The target is a polymerase nucleotidyl transferase domain-containing protein from Cyanobacteriota, or possibly one domain of it: MKREDVLAILAAHKDNLKGLGVKSLDLFGSVARDEARPDSDVDFLVEFTQPGGLFQLFRVQHYLEDILGCAIDLGTEDALREHLREPILKEAIRAL

The starting binder is a nanobody: QLQLVESGGGLVQPGGSLRLSCEASGFTFSEYAMGWYRQAPGKQRELVALIMTDGSTNYADSVKGRFTISRDNAKNTVYLQMNSLRPEDTAIYYCAKLEYRWSRAMFTLYAYWGKGTPVTVSS

Predicted complex (target, then binder):
Amino acid sequence: MKREDVLAILAAHKDNLKGLGVKSLDLFGSVARDEARPDSDVDFLVEFTQPGGLFQLFRVQHYLEDILGCAIDLGTEDALREHLREPILKEAIRAL
Amino acid sequence: QLQLVESGGGLVQPGGSLRLSCEASGFTFSEYAMGWYRQAPGKQRELVALIMTDGSTNYADSVKGRFTISRDNAKNTVYLQMNSLRPEDTAIYYCAKLEYRWSRAMFTLYAYWGKGTPVTVSS
């Protein structure tokens, strides 16, 4: 998917995502760089309004898969591979 | 190979009960979290119940106190007991094998879905 298409879909579903406890979403990876192929995953960092466990992560990830129609990698910032943390945070863009 | 086979769905009156079963094969069942999702017509799939490998459970607020997830590792089966059913519980119910594993960039969540079993709650 193109970066602008992802951002437009997220904007259209903002209230539902907030209702699922999402404080913010940051887009990173090939979609954020506008280098995605049609079969690329869409990569997000999520921050929740309140601390969430795996239940909350599963809910949000599968909601995003449904509205974007593609595979989603979703995690919190602390789930990043340590050596990729700085370059990922540098490229990330606020999507929600 | 890897299979999740749901059964136990059907037509039931409001206030009634159903017990869904999901028989798993092709993986070491006891090592994975399992979940039940549902999808009503025109809506996104919703996680309704989650059971971890240690037996701990979580539920969506809409089903707390009415639904109970359980697992039997000897039978490779996960269950959803649904009591006090309401018309808004009408959906296709999907069993899911759930993983938390490394992607390229981060530790993230994956699901493998069953085919689903339909549940209709109407008078």

The site has two parts. A helical face of the target presents Leu54, Phe55, Leu57 and Phe58, followed by the polar Gln61, His62 and Asp66. Beside it, Phe28, Leu74, Gly75, Ala79 and Leu80 form a nonpolar patch bordered by Asp43, Asp73 and Arg81. The nanobody's framework and CDR2 lie against the helix, while its CDR3 loop spans both parts.

All structures and binding effects described here are predicted by computer, and none is measured in a laboratory. Numbering is sequential along each chain, without an antibody scheme. From here on, residues belong to the binder unless marked as the target's. Each step is compared with the working design, the best variant up to that point.

## Step 1: positions 104 and 106

Changing arginine 104 to glycine and methionine 106 to phenylalanine is computed to be unfavorable, so the starting design stays. Arg104 forms a salt bridge with target Asp43, and Met106 lies across the nonpolar patch. The variant cannot be placed reliably on the target. The lost charge, a looser backbone or a poorly fitting ring could each be responsible.

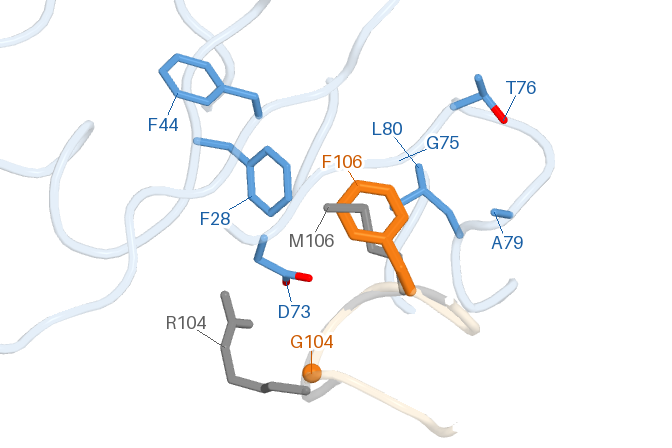
Arginine 104 to glycine and methionine 106 to phenylalanine, with old side chains gray, new ones orange, and target residues including Phe28, Asp73 and Leu80 blue. Each close-up shows one of several predicted models, with close polar atoms joined by dashes; the text counts only contacts that most of the models share.

## Step 2: positions 33 and 100

With alanine 33 to isoleucine and tyrosine 100 to leucine, predicted affinity rises, and both enter the working design. Ala33 in CDR1 has no consistent contact, whereas Ile33 just reaches target Leu54. Leu100 rests on that same leucine, as tyrosine does. Nearby, Leu50 gains contact with target Phe58, and Met52 with target Leu54. The pair may let a cluster of nonpolar side chains settle more closely on the helix.

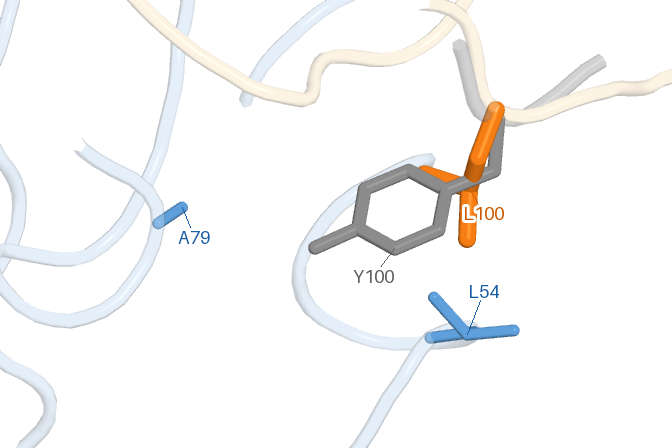
Tyrosine 100 to leucine, with target Leu54 and Ala79.

## Step 3: position 102

Tryptophan 102 to tyrosine comes out far behind in the prediction and is dropped. Trp102 lies against target Arg81, while the tyrosine variant has no dependable bound model. Aromatic rings pair well with arginine, and the broader tryptophan ring probably offers a surface that tyrosine cannot match.

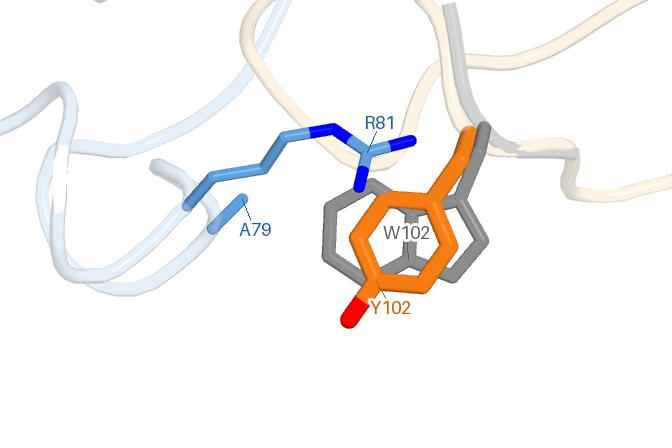
Tryptophan 102 to tyrosine, beside target Ala79 and Arg81.

## Step 4: positions 103 and 109

Serine 103 to isoleucine with leucine 109 to glutamine is predicted to be very harmful, and neither is kept. Ser103 makes a backbone hydrogen bond to target Arg81, and Leu109 covers target Leu57, Phe58 and Gln61. The new contacts are uncertain, but bulk at 103 or a polar group against the helix could be costly.

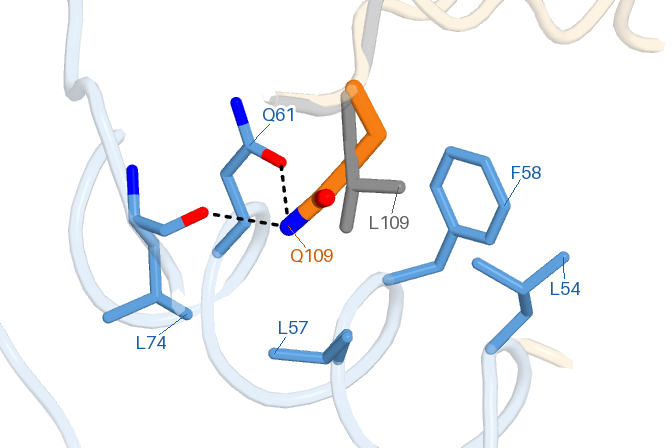
Leucine 109 to glutamine, with target Leu57, Phe58 and Gln61.

## Step 5: position 59

Tyrosine 59 to arginine leaves predicted affinity about level, and tyrosine stays. Either side chain only grazes target Phe55, which may explain why a new charge matters so little. Thr108 gains contact with target Asp73, to no evident benefit.

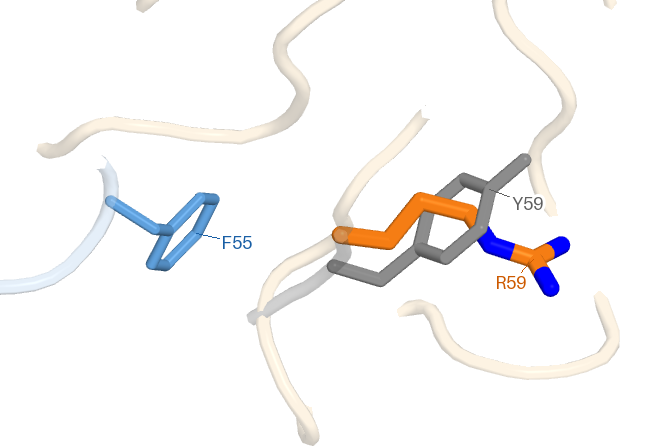
Tyrosine 59 to arginine, near target Phe55.

## Step 6: positions 102 and 106

When tryptophan 102 to tyrosine is paired with methionine 106 to proline, predicted affinity falls steeply, and the pair is set aside. The original residues contact target Arg81 and the nonpolar patch, respectively, and no trustworthy complex emerges without them. Since Tyr102 alone gives a large predicted loss, this step says little about proline.

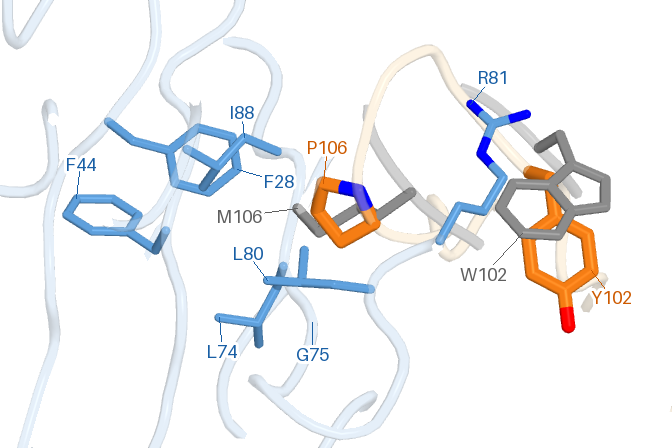
Tryptophan 102 to tyrosine and methionine 106 to proline, with target Phe28, Leu80 and Arg81.

## Step 7: positions 98 and 106

Leucine 98 to phenylalanine plus methionine 106 to lysine is computed to be strongly unfavorable, so the working design stands. Leu98 sits against target Phe58, and Met106 has mostly nonpolar neighbors. The variant's placement is unresolved. Burying a lysine charge is a plausible penalty, as is crowding at 98.

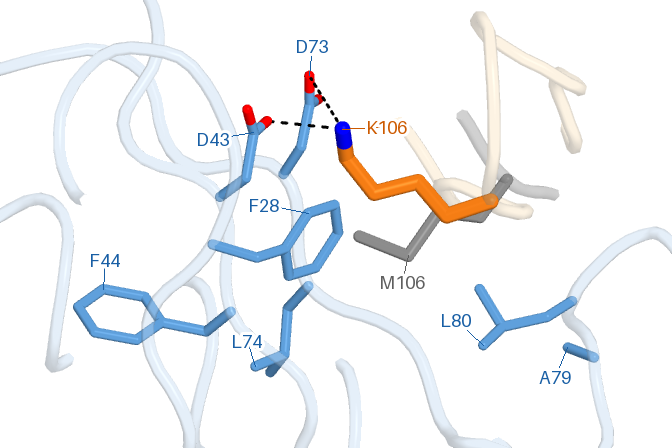
Methionine 106 to lysine, among target Phe28, Asp43, Asp73 and Leu80.

## Step 8: position 105

Alanine 105 to isoleucine is predicted to be harmless, but brings no clear gain and is not adopted. Both residues touch target Phe28 and form a backbone-to-backbone hydrogen bond with target Arg81, a bond that needs no particular side chain. Elsewhere, Ile33 reaches target Phe58, and Leu109 trades target Leu57 for target His62.

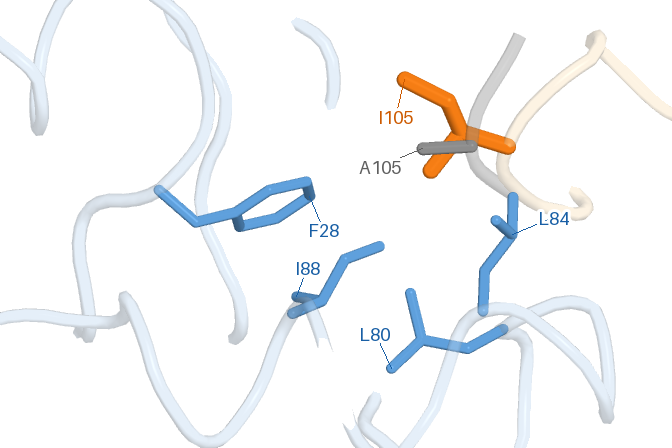
Alanine 105 to isoleucine, with target Phe28, Leu80, Leu84 and Ile88.

## Step 9: positions 107 and 109

With phenylalanine 107 to tyrosine and leucine 109 to proline, predicted affinity increases greatly, and both are carried forward. Residue 107 retains its backbone bond to target Ala79. Pro109 covers target Leu57, Phe58 and Gln61 as leucine does, although the backbone hydrogen bond to that glutamine is absent in this model. Ile33 gains contact with target Phe58, and Arg45 gains packing and a salt bridge with target Asp66. Proline restricts the backbone and may hold CDR3 in a suitable shape, but this step alone cannot separate the replacements.

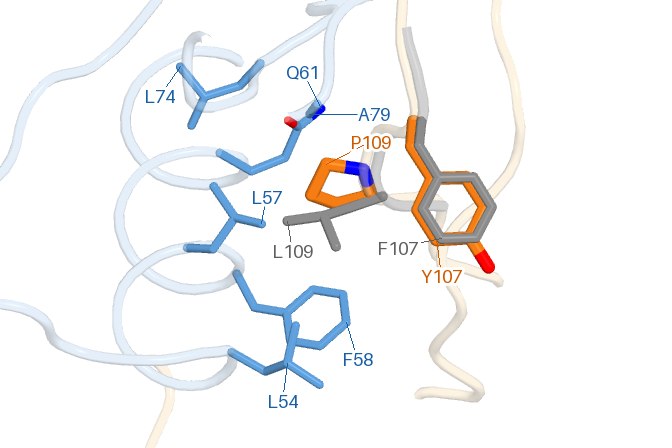
Phenylalanine 107 to tyrosine and leucine 109 to proline, with target Leu57, Phe58, Gln61 and Ala79.

## Step 10: positions 103 and 109

Serine 103 to asparagine with proline 109 to aspartate comes out far behind in the prediction and is discarded. The model is too uncertain to show what becomes of the bond from 103 to target Arg81, or of the contacts at 109. A carboxylate would probably sit poorly on target Leu57 and Phe58, though Asn103 may contribute too.

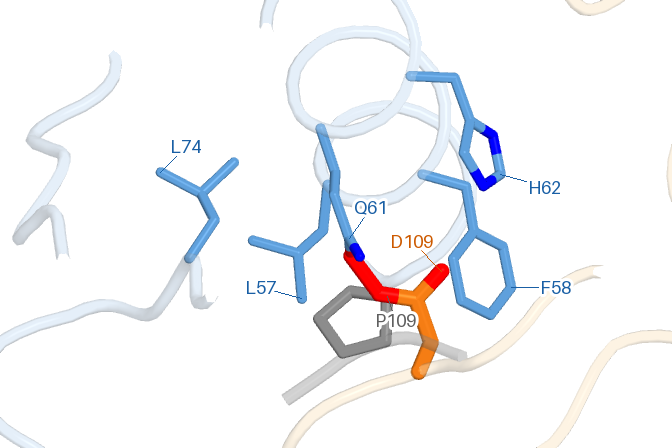
Proline 109 to aspartate, beside target Leu57, Phe58 and Gln61.

## Step 11: positions 59 and 107

Tyrosine 59 to asparagine and tyrosine 107 to phenylalanine are together computed to be about neutral, and both tyrosines remain. Residue 59 still brushes target Phe55, and 107 still bonds through its backbone to target Ala79. The hydroxyl at 107 appears dispensable, which points to Pro109 as the main source of the gain in step 9.

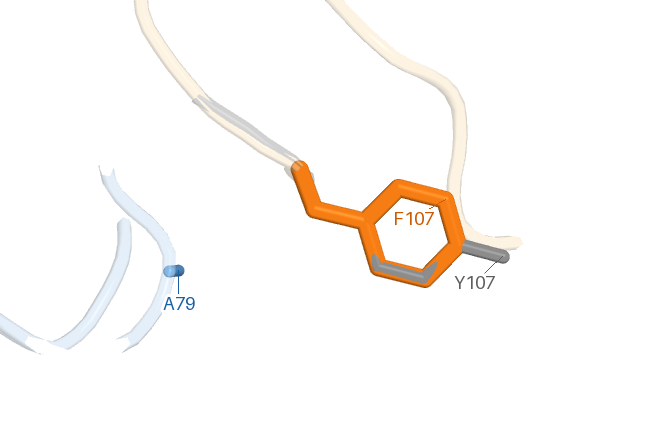
Tyrosine 107 to phenylalanine, next to target Ala79.

## Step 12: positions 100 and 109

After leucine 100 to proline and proline 109 to glutamine, predicted affinity decreases sharply, so neither is retained. Pro100 touches target Phe58 as well as target Leu54. Gln109 keeps the helix contacts and adds a backbone hydrogen bond to target Gln61. These local contacts do not explain the loss, but Ile33 leaves target Phe58 and Arg45 packs less on target Asp66, suggesting a poorer overall fit.

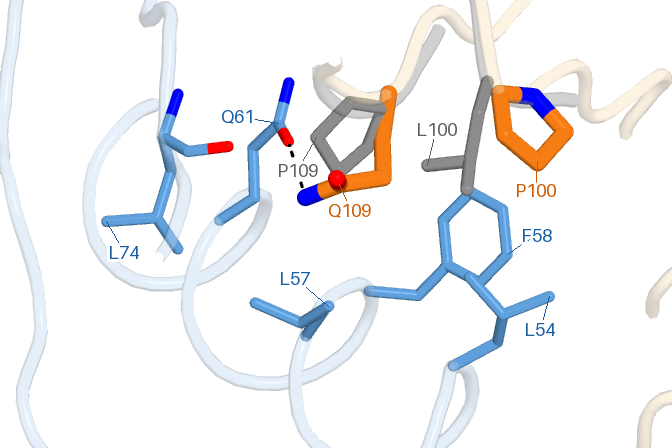
Leucine 100 to proline and proline 109 to glutamine, with target Leu54, Leu57, Phe58 and Gln61.

## Step 13: positions 102 and 104

Tryptophan 102 to glutamine with arginine 104 to tryptophan is predicted to be very harmful and is left behind. Gln102 hydrogen-bonds to target Arg81 in place of the ring contact. Trp104 spreads over the nonpolar patch and bonds to target Asp43, while Ala105 loses both target Phe28 and its backbone bond to target Arg81. The loop seems to rearrange around the new tryptophan, at a cost its added contacts do not repay.

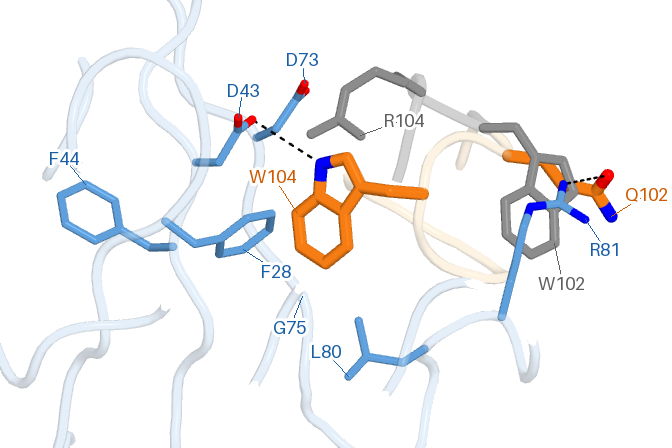
Tryptophan 102 to glutamine and arginine 104 to tryptophan, with the old binder overlaid on the new pose near target Phe28, Asp43 and Arg81.

## Step 14: positions 99 and 109

Glutamate 99 to aspartate plus proline 109 to leucine is computed to be highly unfavorable, and the working design is unchanged. The shorter Asp99 loses a faint contact with target Phe58. Leu109 covers the same residues as proline and regains the backbone bond to target Gln61. However, Ile33, Gln44 and Arg45 lose packing on target Phe58, Ile67 and Asp66, respectively. This fits a role for proline in positioning the binder, although Asp99 may share the blame.

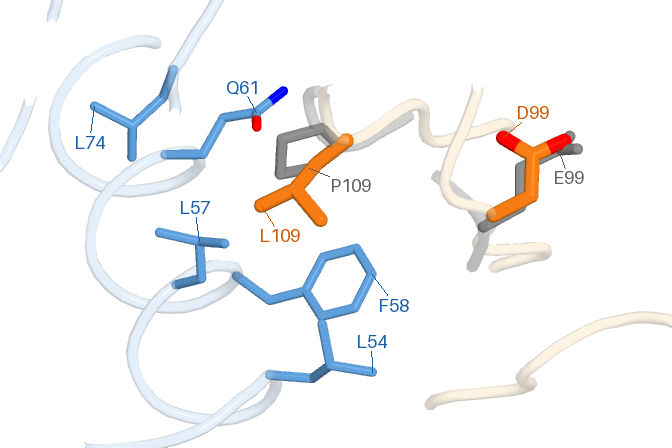
Glutamate 99 to aspartate and proline 109 to leucine, with target Leu57, Phe58 and Gln61.

## Step 15: position 108

With threonine 108 to aspartate, predicted affinity falls a long way, so threonine stays. Thr108 rests against target Asp73 and hydrogen-bonds to the backbone of target Leu74. The variant yields no reliable arrangement. Aspartate would probably be repelled by the neighboring acid, and it lacks threonine's hydroxyl.

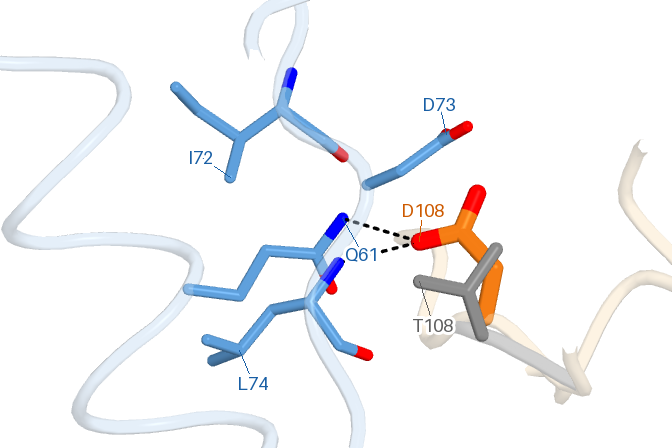
Threonine 108 to aspartate, near target Gln61, Asp73 and Leu74.

## Step 16: positions 105 and 108

Alanine 105 to glycine with threonine 108 to glycine comes out far behind in the prediction and is not kept. Gly105 holds the backbone bond to target Arg81 but loses target Phe28. Gly108 gives up threonine's hydrogen bond and only skims target Leu74. Packing along the helix also thins. A new salt bridge from Arg104 to target Asp73 apparently cannot offset these losses and a possibly looser loop.

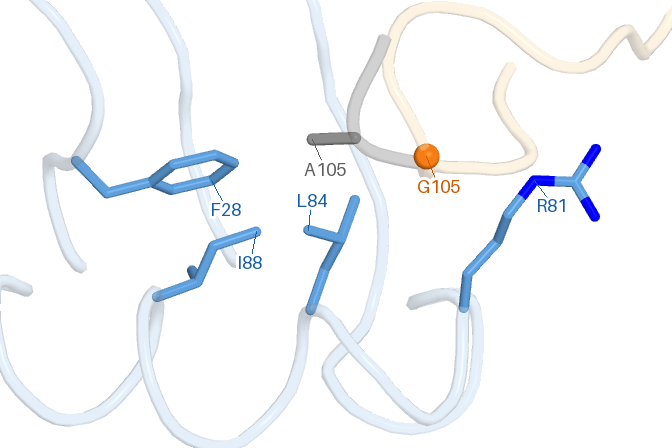
Alanine 105 to glycine, with target Phe28 and Arg81.

## Step 17: position 106

Methionine 106 to isoleucine is predicted to be helpful and joins the working design. Ile106 keeps target Phe28, Gly75, Ala79 and Leu80, but no longer reaches target Asp73 or Leu74. Ser103 now hydrogen-bonds to that aspartate, and Trp102 gains target Leu80, while Arg45 and Ala105 lose some packing. The shorter, branched side chain may fill the patch while letting its neighbors move closer.

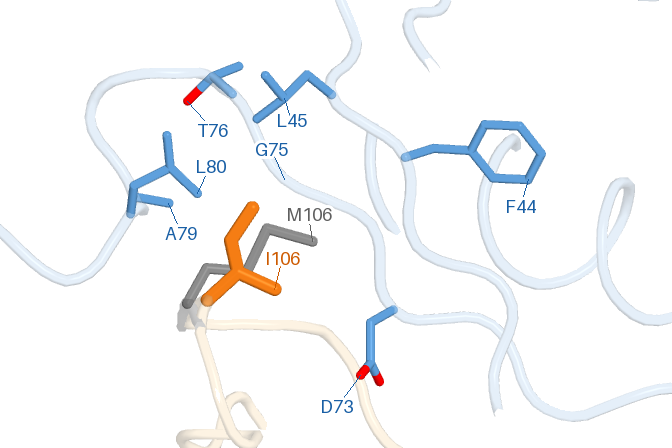
Methionine 106 to isoleucine, among target Asp73, Gly75, Ala79 and Leu80.

## Step 18: positions 105 and 108

With alanine 105 to isoleucine and threonine 108 to leucine, predicted affinity decreases greatly, and both are dropped. Ala105 and Thr108 bond to the target backbone at Arg81 and Leu74, and the variant has no credible bound model. Leucine cannot make threonine's side-chain hydrogen bond and is the likelier cause, though Ile105 is tolerated in step 8 beside Met106 and might fit differently beside Ile106.

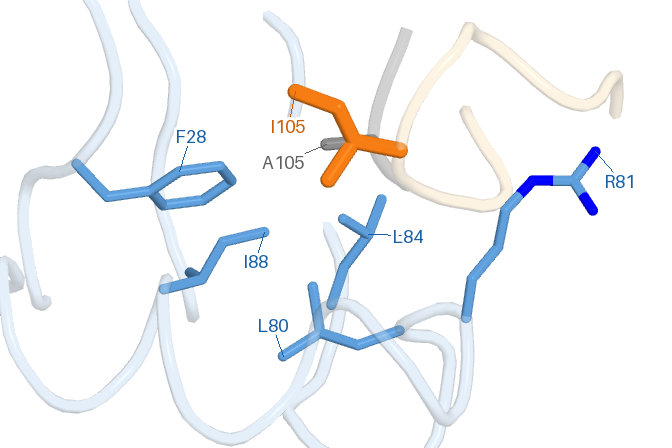
Alanine 105 to isoleucine, beside target Phe28, Leu80 and Arg81.

## The final design

The design from step 17 is the best overall and comes out far ahead of the start in the prediction. It carries alanine 33 to isoleucine, tyrosine 100 to leucine, methionine 106 to isoleucine, phenylalanine 107 to tyrosine and leucine 109 to proline, and its interface is modelled with confidence.

Its sequence is: QLQLVESGGGLVQPGGSLRLSCEASGFTFSEYIMGWYRQAPGKQRELVALIMTDGSTNYADSVKGRFTISRDNAKNTVYLQMNSLRPEDTAIYYCAKLELRWSRAIYTPYAYWGKGTPVTVSS

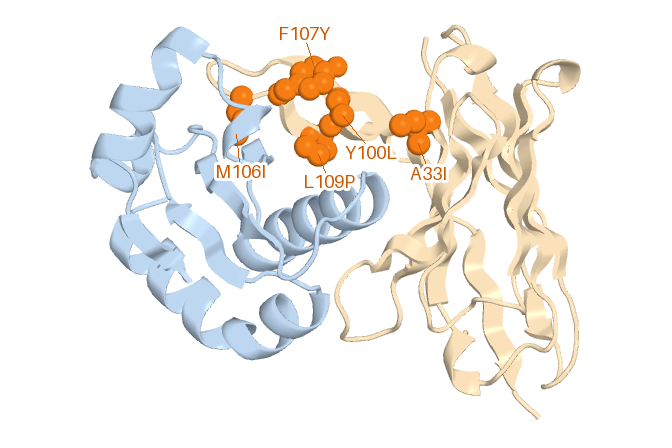
The whole final complex, with the target pale blue, the binder pale orange and side chains that differ from the start as orange spheres.

## What this target wants

Against the target's helix, the predictions favor nonpolar side chains: Ile33 and Leu100 as a pair, and proline at 109, probably for its shape. Leu47, Leu50, Met52 and Leu98 complete this surface. Tyr37 and Trp113 meet target His62, and Arg45 pairs with target Asp66, although the framework positions are never varied.

At the neighboring patch, the predictions favor a broad tryptophan ring at 102 against target Arg81, a compact isoleucine at 106, and a neutral, hydrogen-bonding threonine at 108. Residues 103 to 105 and 107 attach largely through backbone bonds, with Ser103 also reaching target Asp73. Position 59 is tolerant, 107 accepts phenylalanine or tyrosine, and 105 accepts isoleucine in at least one setting.

The predictions most clearly disfavor tyrosine at 102 and an acid at 108. They also disfavor combinations that put charge on the nonpolar surfaces, introduce glycine into CDR3, enlarge Ser103 or remove Pro109. Keeping the loop's fit appears to matter more than adding contacts at any one side chain.